# Reading a nanobody interface on a LytTR-type domain

The surface this nanobody covers is built from β-strands, their connecting loops and a short stretch of helix, and it mixes acidic, basic and hydrophobic side chains. It belongs to an HTH LytTR-type domain-containing protein from Bacillales.

Target sequence: MIEQIKQNYISLIGLKEETTYSLIADDLYYIESVDSKTFIYDENHVYESNKKLYELEKLLESTHFIRISKNLIVNTMYVDHVRALFNGRFEATLTNGEKVIVNRHYAKSFKEKFLK

Starting nanobody: EVQLVESGGGLVQPGGSLRLSCVGSGRTSRIIAVGWYRQAPGQEPEFLARIRTAAIPLYADSVKGRFTISRDLAKSTVYLQMDYLKPEDTAVYYCNAEVEDDEPDAWGQGTQVTVSS

Predicted structure:
Amino acid sequence: MIEQIKQNYISLIGLKEETTYSLIADDLYYIESVDSKTFIYDENHVYESNKKLYELEKLLESTHFIRISKNLIVNTMYVDHVRALFNGRFEATLTNGEKVIVNRHYAKSFKEKFLK
Amino acid sequence: EVQLVESGGGLVQPGGSLRLSCVGSGRTSRIIAVGWYRQAPGQEPEFLARIRTAAIPLYADSVKGRFTISRDLAKSTVYLQMDYLKPEDTAVYYCNAEVEDDEPDAWGQGTQVTVSS
């Protein structure tokens, strides 16, 4: 009998309209910093985090998340395709149609995580 | 270089509406997000709303349900629809564009909104 490994997942805490949510990292699309606040996005909703972007980057280092700019961490599970831009940048299109830009300082690490 | 020009400010009565516009020019393909801030005299600037591409807009709690950010990609224009305006909404409203890499944000000149009876 194969033992089922039920749930080895990473969760993040998000706030939305005064409600606290436990968010499964694998369901999340990206995380961004805006006006010194951190926001976590799933397919259809946005939540505020009480953690800084660098703290979330550390918590997610073993996942498919990768930093792609000073203000943005993307989940490569939801990158549908990428298009090379000039100056060493990429445009990544997410499965929900959103587009994000991988700046040149992060392009190498992005390629290593996404294209392997 | 990215240039931003705001318009649409003015005097309005409490409960009224205004639509602000932010027109981008120059290297607008380098813009990754556009947002709105406001600053009243003697106050720190306040973030209001932000939009990336065709994504979920982000709003400050103080304006949720009253303000709506949208964009018209064909015109390189971002709008802020402001409804149910209150006297405390009186401020200079600024458009902001986050630009790729470590380049400084672009800012518009500001447009005055005054809500007064």

Residues are numbered sequentially along each chain, without an antibody numbering scheme. All structures and binding effects here are computed, and only experiments could confirm them. Each candidate is built from, and compared with, the best design so far.

## R50T

Binder R50, in CDR2, forms a salt bridge with target E32 and rests against V34. What happens with threonine there?

Prediction: A large loss, with no reliable binding pose. Threonine probably lacks both the reach and the charge to engage E32. R50 stays.

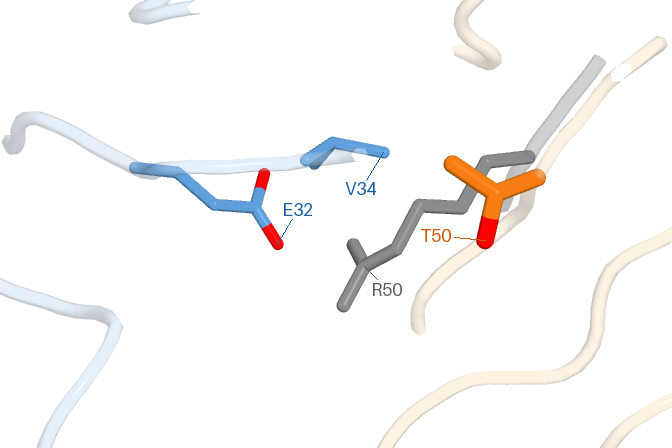
R50T near E32 and V34, with the old side chain gray, the new one orange and target residues blue. Dashes in these pictures mark polar contacts in a single prediction; the text follows the consensus of the predictions, so the two can differ.

## E100D

In CDR3, binder E100 touches target I101 and forms a salt bridge with R89. What does a shorter acid do?

Prediction: Affinity increases in the model, and E100D is kept. D100 hydrogen-bonds to target N103 and pairs with R104, while binder D101 gains a hydrogen bond to the target's K70 backbone. The shorter side chain may seat the loop better.

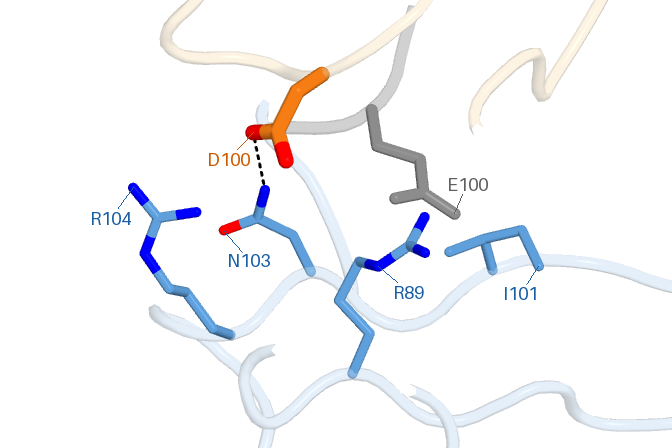
E100D with target R89, I101, N103 and R104.

## T53D and D102V

Binder T53 (CDR2) lies against target K99, while D102 (CDR3) pairs with R104 and hydrogen-bonds to H105. How does moving an acid between loops fare?

Prediction: The candidate ranks worse and is dropped. D53 hydrogen-bonds to the K99 backbone, but V102 only grazes target N103, and binder D101 loses K70. The CDR3 losses may outweigh the new bond.

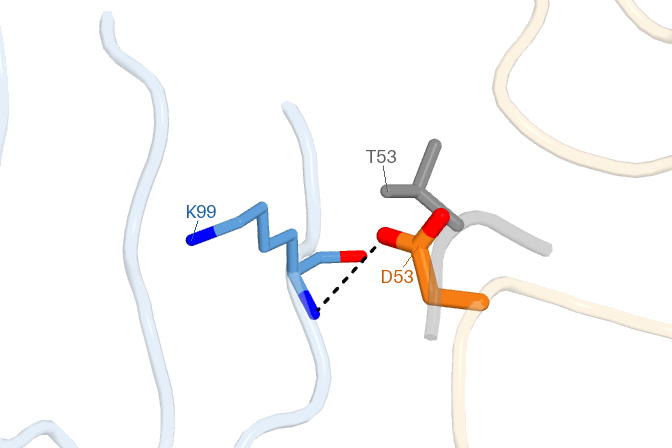
T53D beside target K99.

## I32H and R50Q

Binder I32, in CDR1, touches target I101, and R50 engages E32 and V34. Can histidine and glutamine stand in?

Prediction: The pair ranks far worse, yields no dependable pose and is discarded. Losing the charge at 50 is again a plausible cause, though histidine's share is unknown.

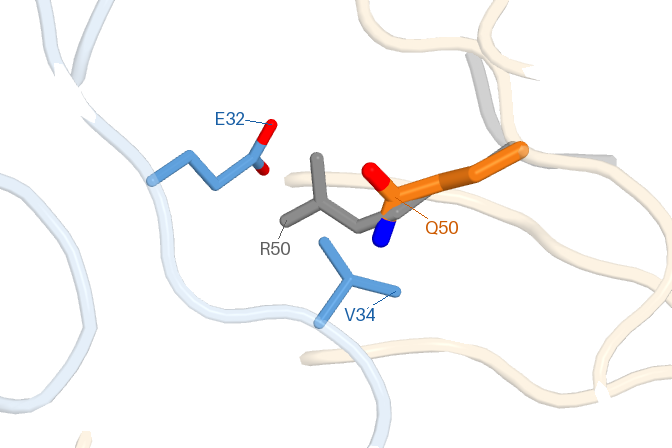
R50Q near target E32 and V34.

## I32D and A55G

Binder I32 contacts target I101, and A55 in CDR2 contacts target E98. What follows from aspartate and glycine?

Prediction: A gain, and both substitutions carry forward. D32 only brushes target K99, V100 and I101, and G55 hardly reaches E98, which binder R52 now touches. Added negative charge near K99 or a more flexible CDR2 could help, but neither is tested alone.

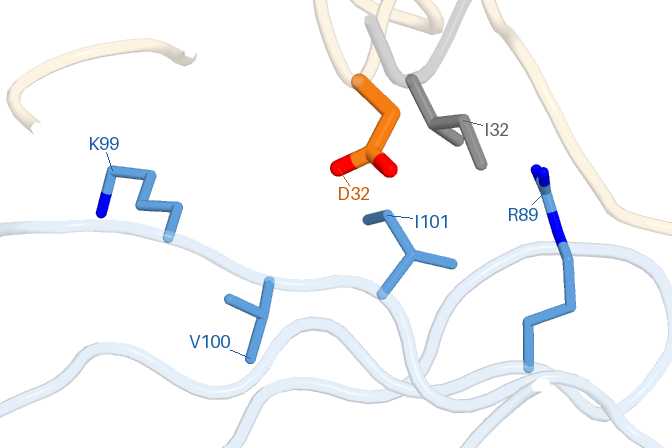
I32D with target R89, K99, V100 and I101.

## R50K and L58F

Binder R50 meets target E32 and V34, while L58, also in CDR2, covers V34 and F39. What if both change but keep their chemical class?

Prediction: Modelled affinity decreases sharply, so neither is kept. K50 retains the salt bridge but not V34, and F58 keeps leucine's partners. The pose shifts, with CDR1 gaining target R89 and binder I56 leaving Y41 and N44. Shape seems to matter alongside charge, though either substitution could be responsible.

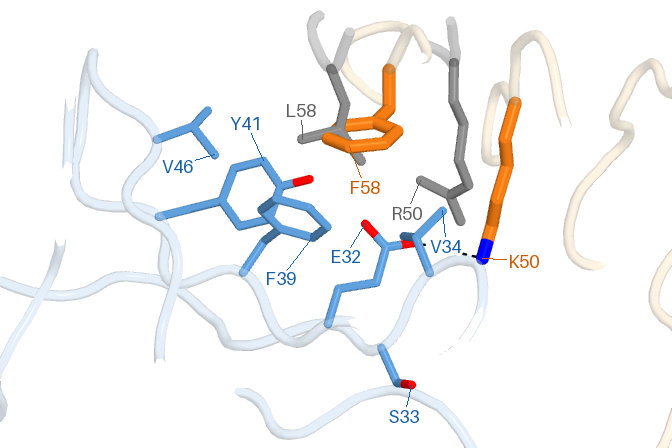
R50K and L58F with target E32, V34 and F39.

## D101V

Binder D101, in CDR3, nestles against target S69, K70 and N103 and hydrogen-bonds to the K70 backbone. How does valine compare?

Prediction: A large loss, so D101 stays. V101 still touches K70 and N103, but its side chain cannot accept a hydrogen bond, which probably matters in this polar site.

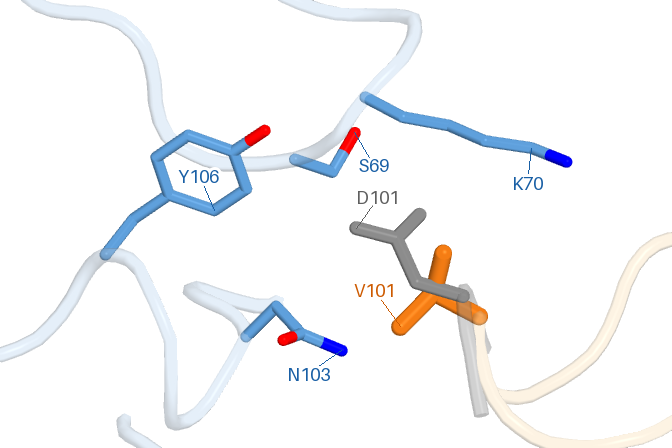
D101V with target S69, K70 and N103.

## R30D

Binder R30, in CDR1, sits close to another positive residue, target R89. What does reversing its charge do?

Prediction: R30D stabilizes the modelled complex and is kept. D30 forms a salt bridge with R89, likely turning repulsion into attraction.

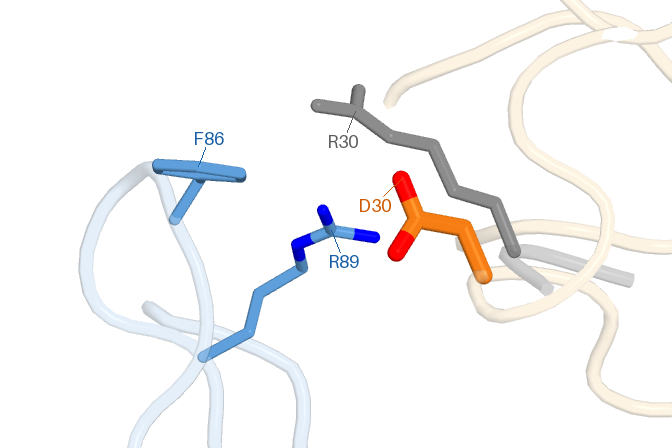
R30D with target F86 and R89.

## A54G and E98D

Binder A54 (CDR2) skims target G97 and E98, while the binder's own E98 (CDR3) currently has no steady partner. Does shortening both matter?

Prediction: The candidate ranks better and becomes the best design so far. Neither residue gains contacts, but binder R27 reaches target F86, R52 reaches L72, and T53 forms a backbone-to-backbone hydrogen bond with K99. The benefit may come indirectly, through loop shape.

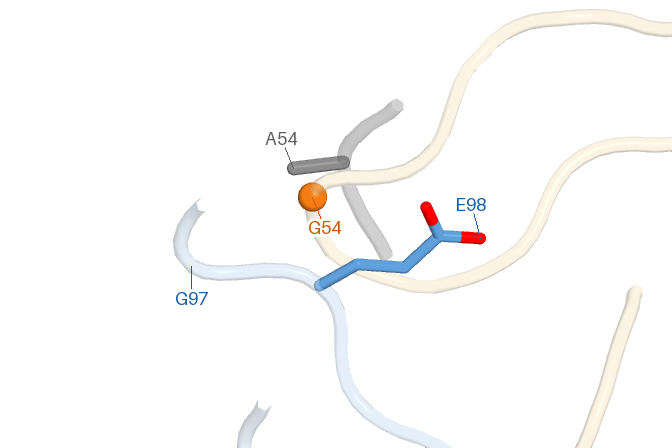
A54G near target G97 and E98.

## D32S and D101N

Binder D32 now touches target I101, and D101 holds the S69, K70 and N103 site. What if both become neutral but stay polar?

Prediction: A large loss, and both aspartates stay. S32 keeps I101, while N101 hydrogen-bonds to S69 but loses K70 and N103. Polarity alone may not suffice at 101, although D32S could also contribute.

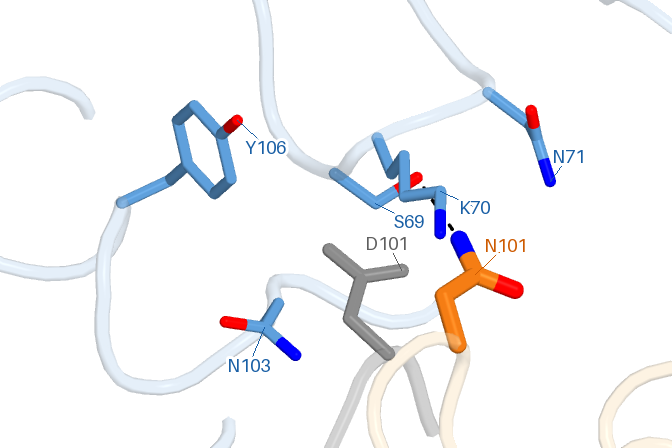
D101N with target S69, K70 and N103.

## D101F

What if an aromatic ring replaces binder D101 against target S69, K70 and N103?

Prediction: The candidate ranks far worse and is set aside. F101 touches K70 and H105, which apparently cannot make up for the lost charge and hydrogen bond.

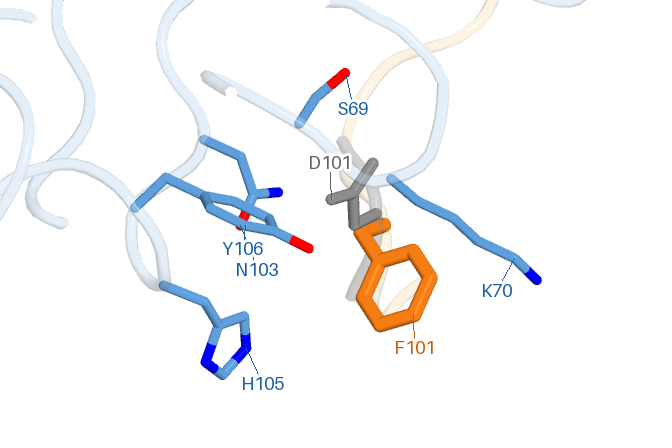
D101F with target S69, K70, N103 and H105.

## R52H and D101I

Binder R52, in CDR2, pairs with target E32 and touches L72, while D101 bonds to the K70 backbone. How do histidine and isoleucine fare?

Prediction: A large loss with no trustworthy pose, so neither is kept. Both probably remove useful charges, but changing D101 is costly by itself, leaving the effect of R52H uncertain.

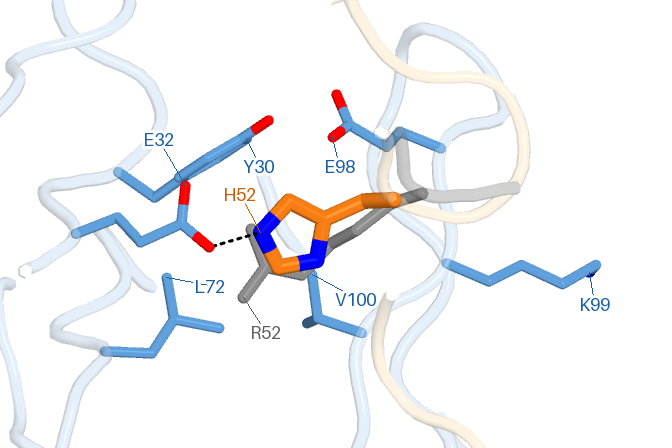
R52H with target E32 and L72.

## D101Y

Tyrosine offers a ring and a hydroxyl. Can it replace binder D101 at target S69, K70 and N103?

Prediction: Computed affinity decreases steeply, and D101 remains. Y101 contacts K70, N103 and H105 without restoring the backbone hydrogen bond. The site appears to prefer a compact carboxylate.

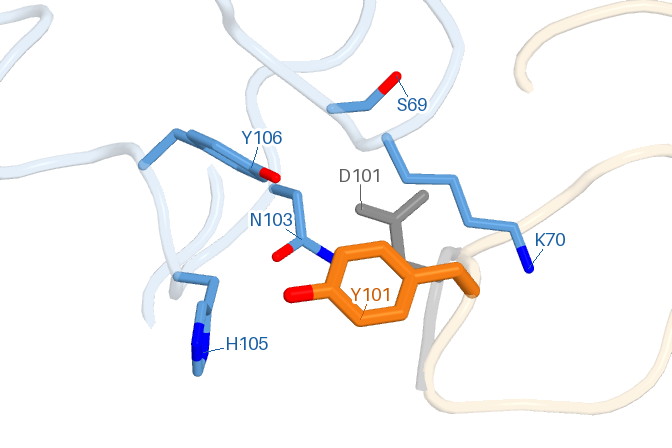
D101Y with target S69, K70, N103 and H105.

## G54D

Binder G54 lies at the fringe of target G97 and E98. What does aspartate bring?

Prediction: G54D strongly destabilizes the modelled complex and is dropped. D54 makes equally faint contact, so the contacts explain little. Repulsion from target E98 is one possibility.

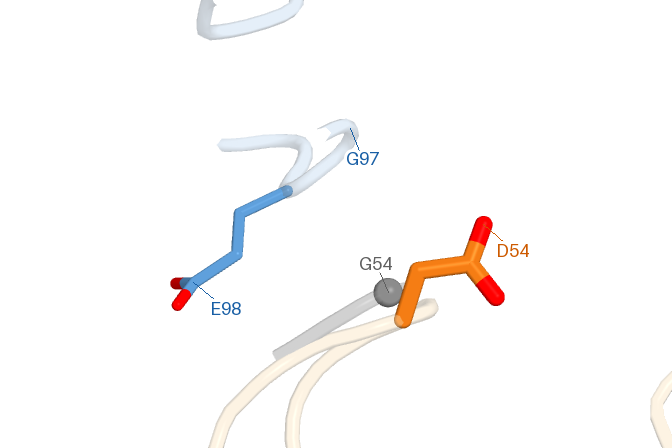
G54D near target G97 and E98.

## G54N and D100S

Binder G54 skirts target G97 and E98, while D100 now touches R89 and hydrogen-bonds to N103. What do neutral polar replacements do?

Prediction: The ranking is essentially unchanged, and the best design so far stands. N54 hydrogen-bonds to the G97 backbone, while S100 keeps R89 but loses the N103 bond. These effects may cancel. The contrast with G54D suggests that charge matters more than size at 54.

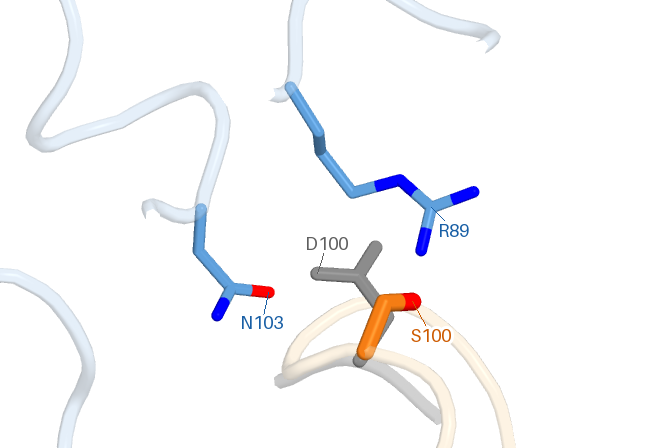
D100S with target R89 and N103.

## T53N and D100V

Binder T53 lies against target K99 and bonds to it through the backbone, and D100 meets R89 and N103. How do asparagine and valine compare?

Prediction: The pair ranks worse and is not kept. N53 preserves the K99 contacts. V100 touches target R89 and I101 but loses N103, and binder D101 loses its K70 hydrogen bond. A disturbed CDR3 is a plausible explanation.

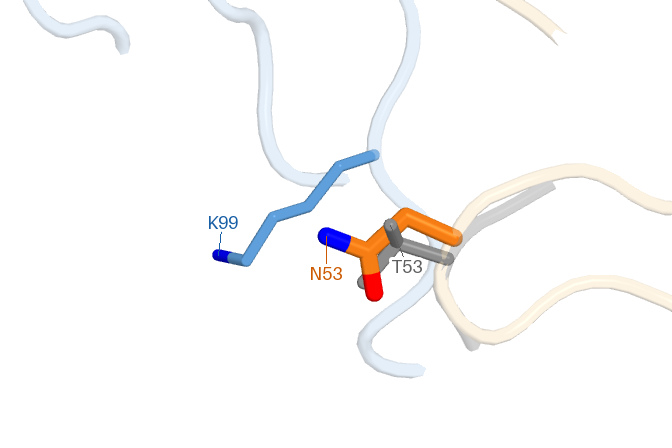
T53N beside target K99.

## T53V and L58E

Binder T53 adjoins target K99, and L58 covers V34 and F39. What happens with valine and glutamate?

Prediction: A large loss, with no credible pose, so both are discarded. A charge against hydrophobic V34 and F39 is the likelier problem, but T53V cannot be excluded.

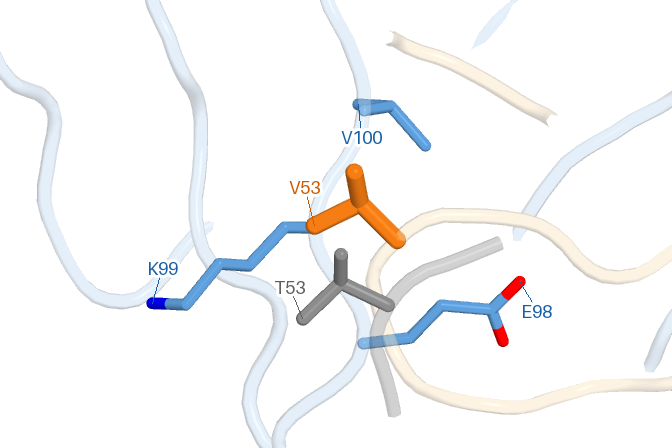
T53V, laid onto the earlier design's pose, with target E98, K99 and V100.

## D102E

Binder D102 pairs with target R104 and hydrogen-bonds to H105. What does a longer acid change?

Prediction: The candidate ranks about the same, so D102 stays. E102 keeps the salt bridge but loses H105, while the backbone of binder D101 gains hydrogen bonds to target K70 and N103. These changes may balance.

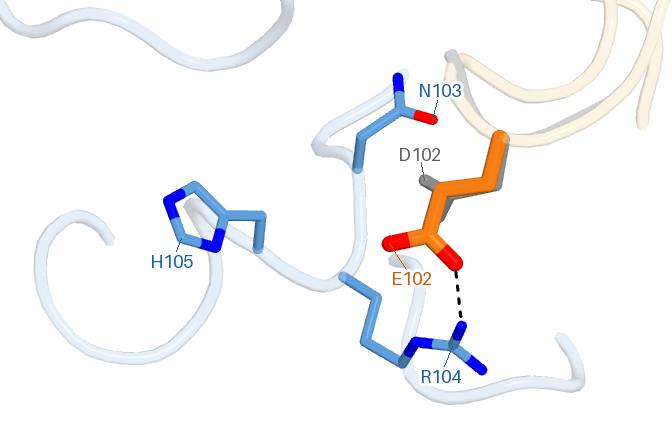
D102E with target N103, R104 and H105.

## The resulting design

The best design overall carries R30D, I32D, A54G, A55G, E98D and E100D. It ranks far better than the start, with a confidently predicted interface.

Final nanobody: EVQLVESGGGLVQPGGSLRLSCVGSGRTSDIDAVGWYRQAPGQEPEFLARIRTGGIPLYADSVKGRFTISRDLAKSTVYLQMDYLKPEDTAVYYCNADVDDDEPDAWGQGTQVTVSS

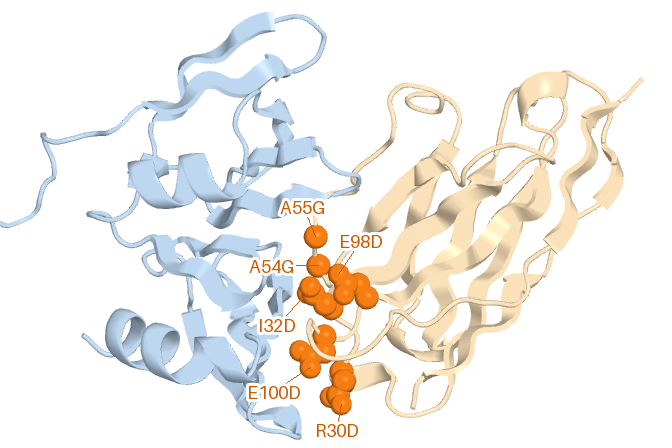
The whole final complex, with the target pale blue, the binder pale orange and side chains that differ from the start as orange spheres.

## What this target wants

The predictions favor positive charge facing target E32, supplied by binder R50 and R52. The evidence is strongest for R50, since every candidate replacing it ranks far worse. Nearby, hydrophobic F47, I56 and L58 cover the surface around target V34, F39 and Y41, though only L58 is varied, and never alone.

Across the site, the predictions favor acids: D30 facing target R89, D100 by R89 and N103, D101 at the K70 backbone, and aspartate or glutamate at 102 facing R104. D101 appears especially demanding. The pairs I32D with A55G and A54G with E98D also help, without clear individual credit, and T53 supplies a backbone link to target K99.

The models argue against arginine at binder position 30, aspartate at 54, and hydrophobic or aromatic residues at 101. More tentatively, they also disfavor a neutral amide at 101 and a charge at 58.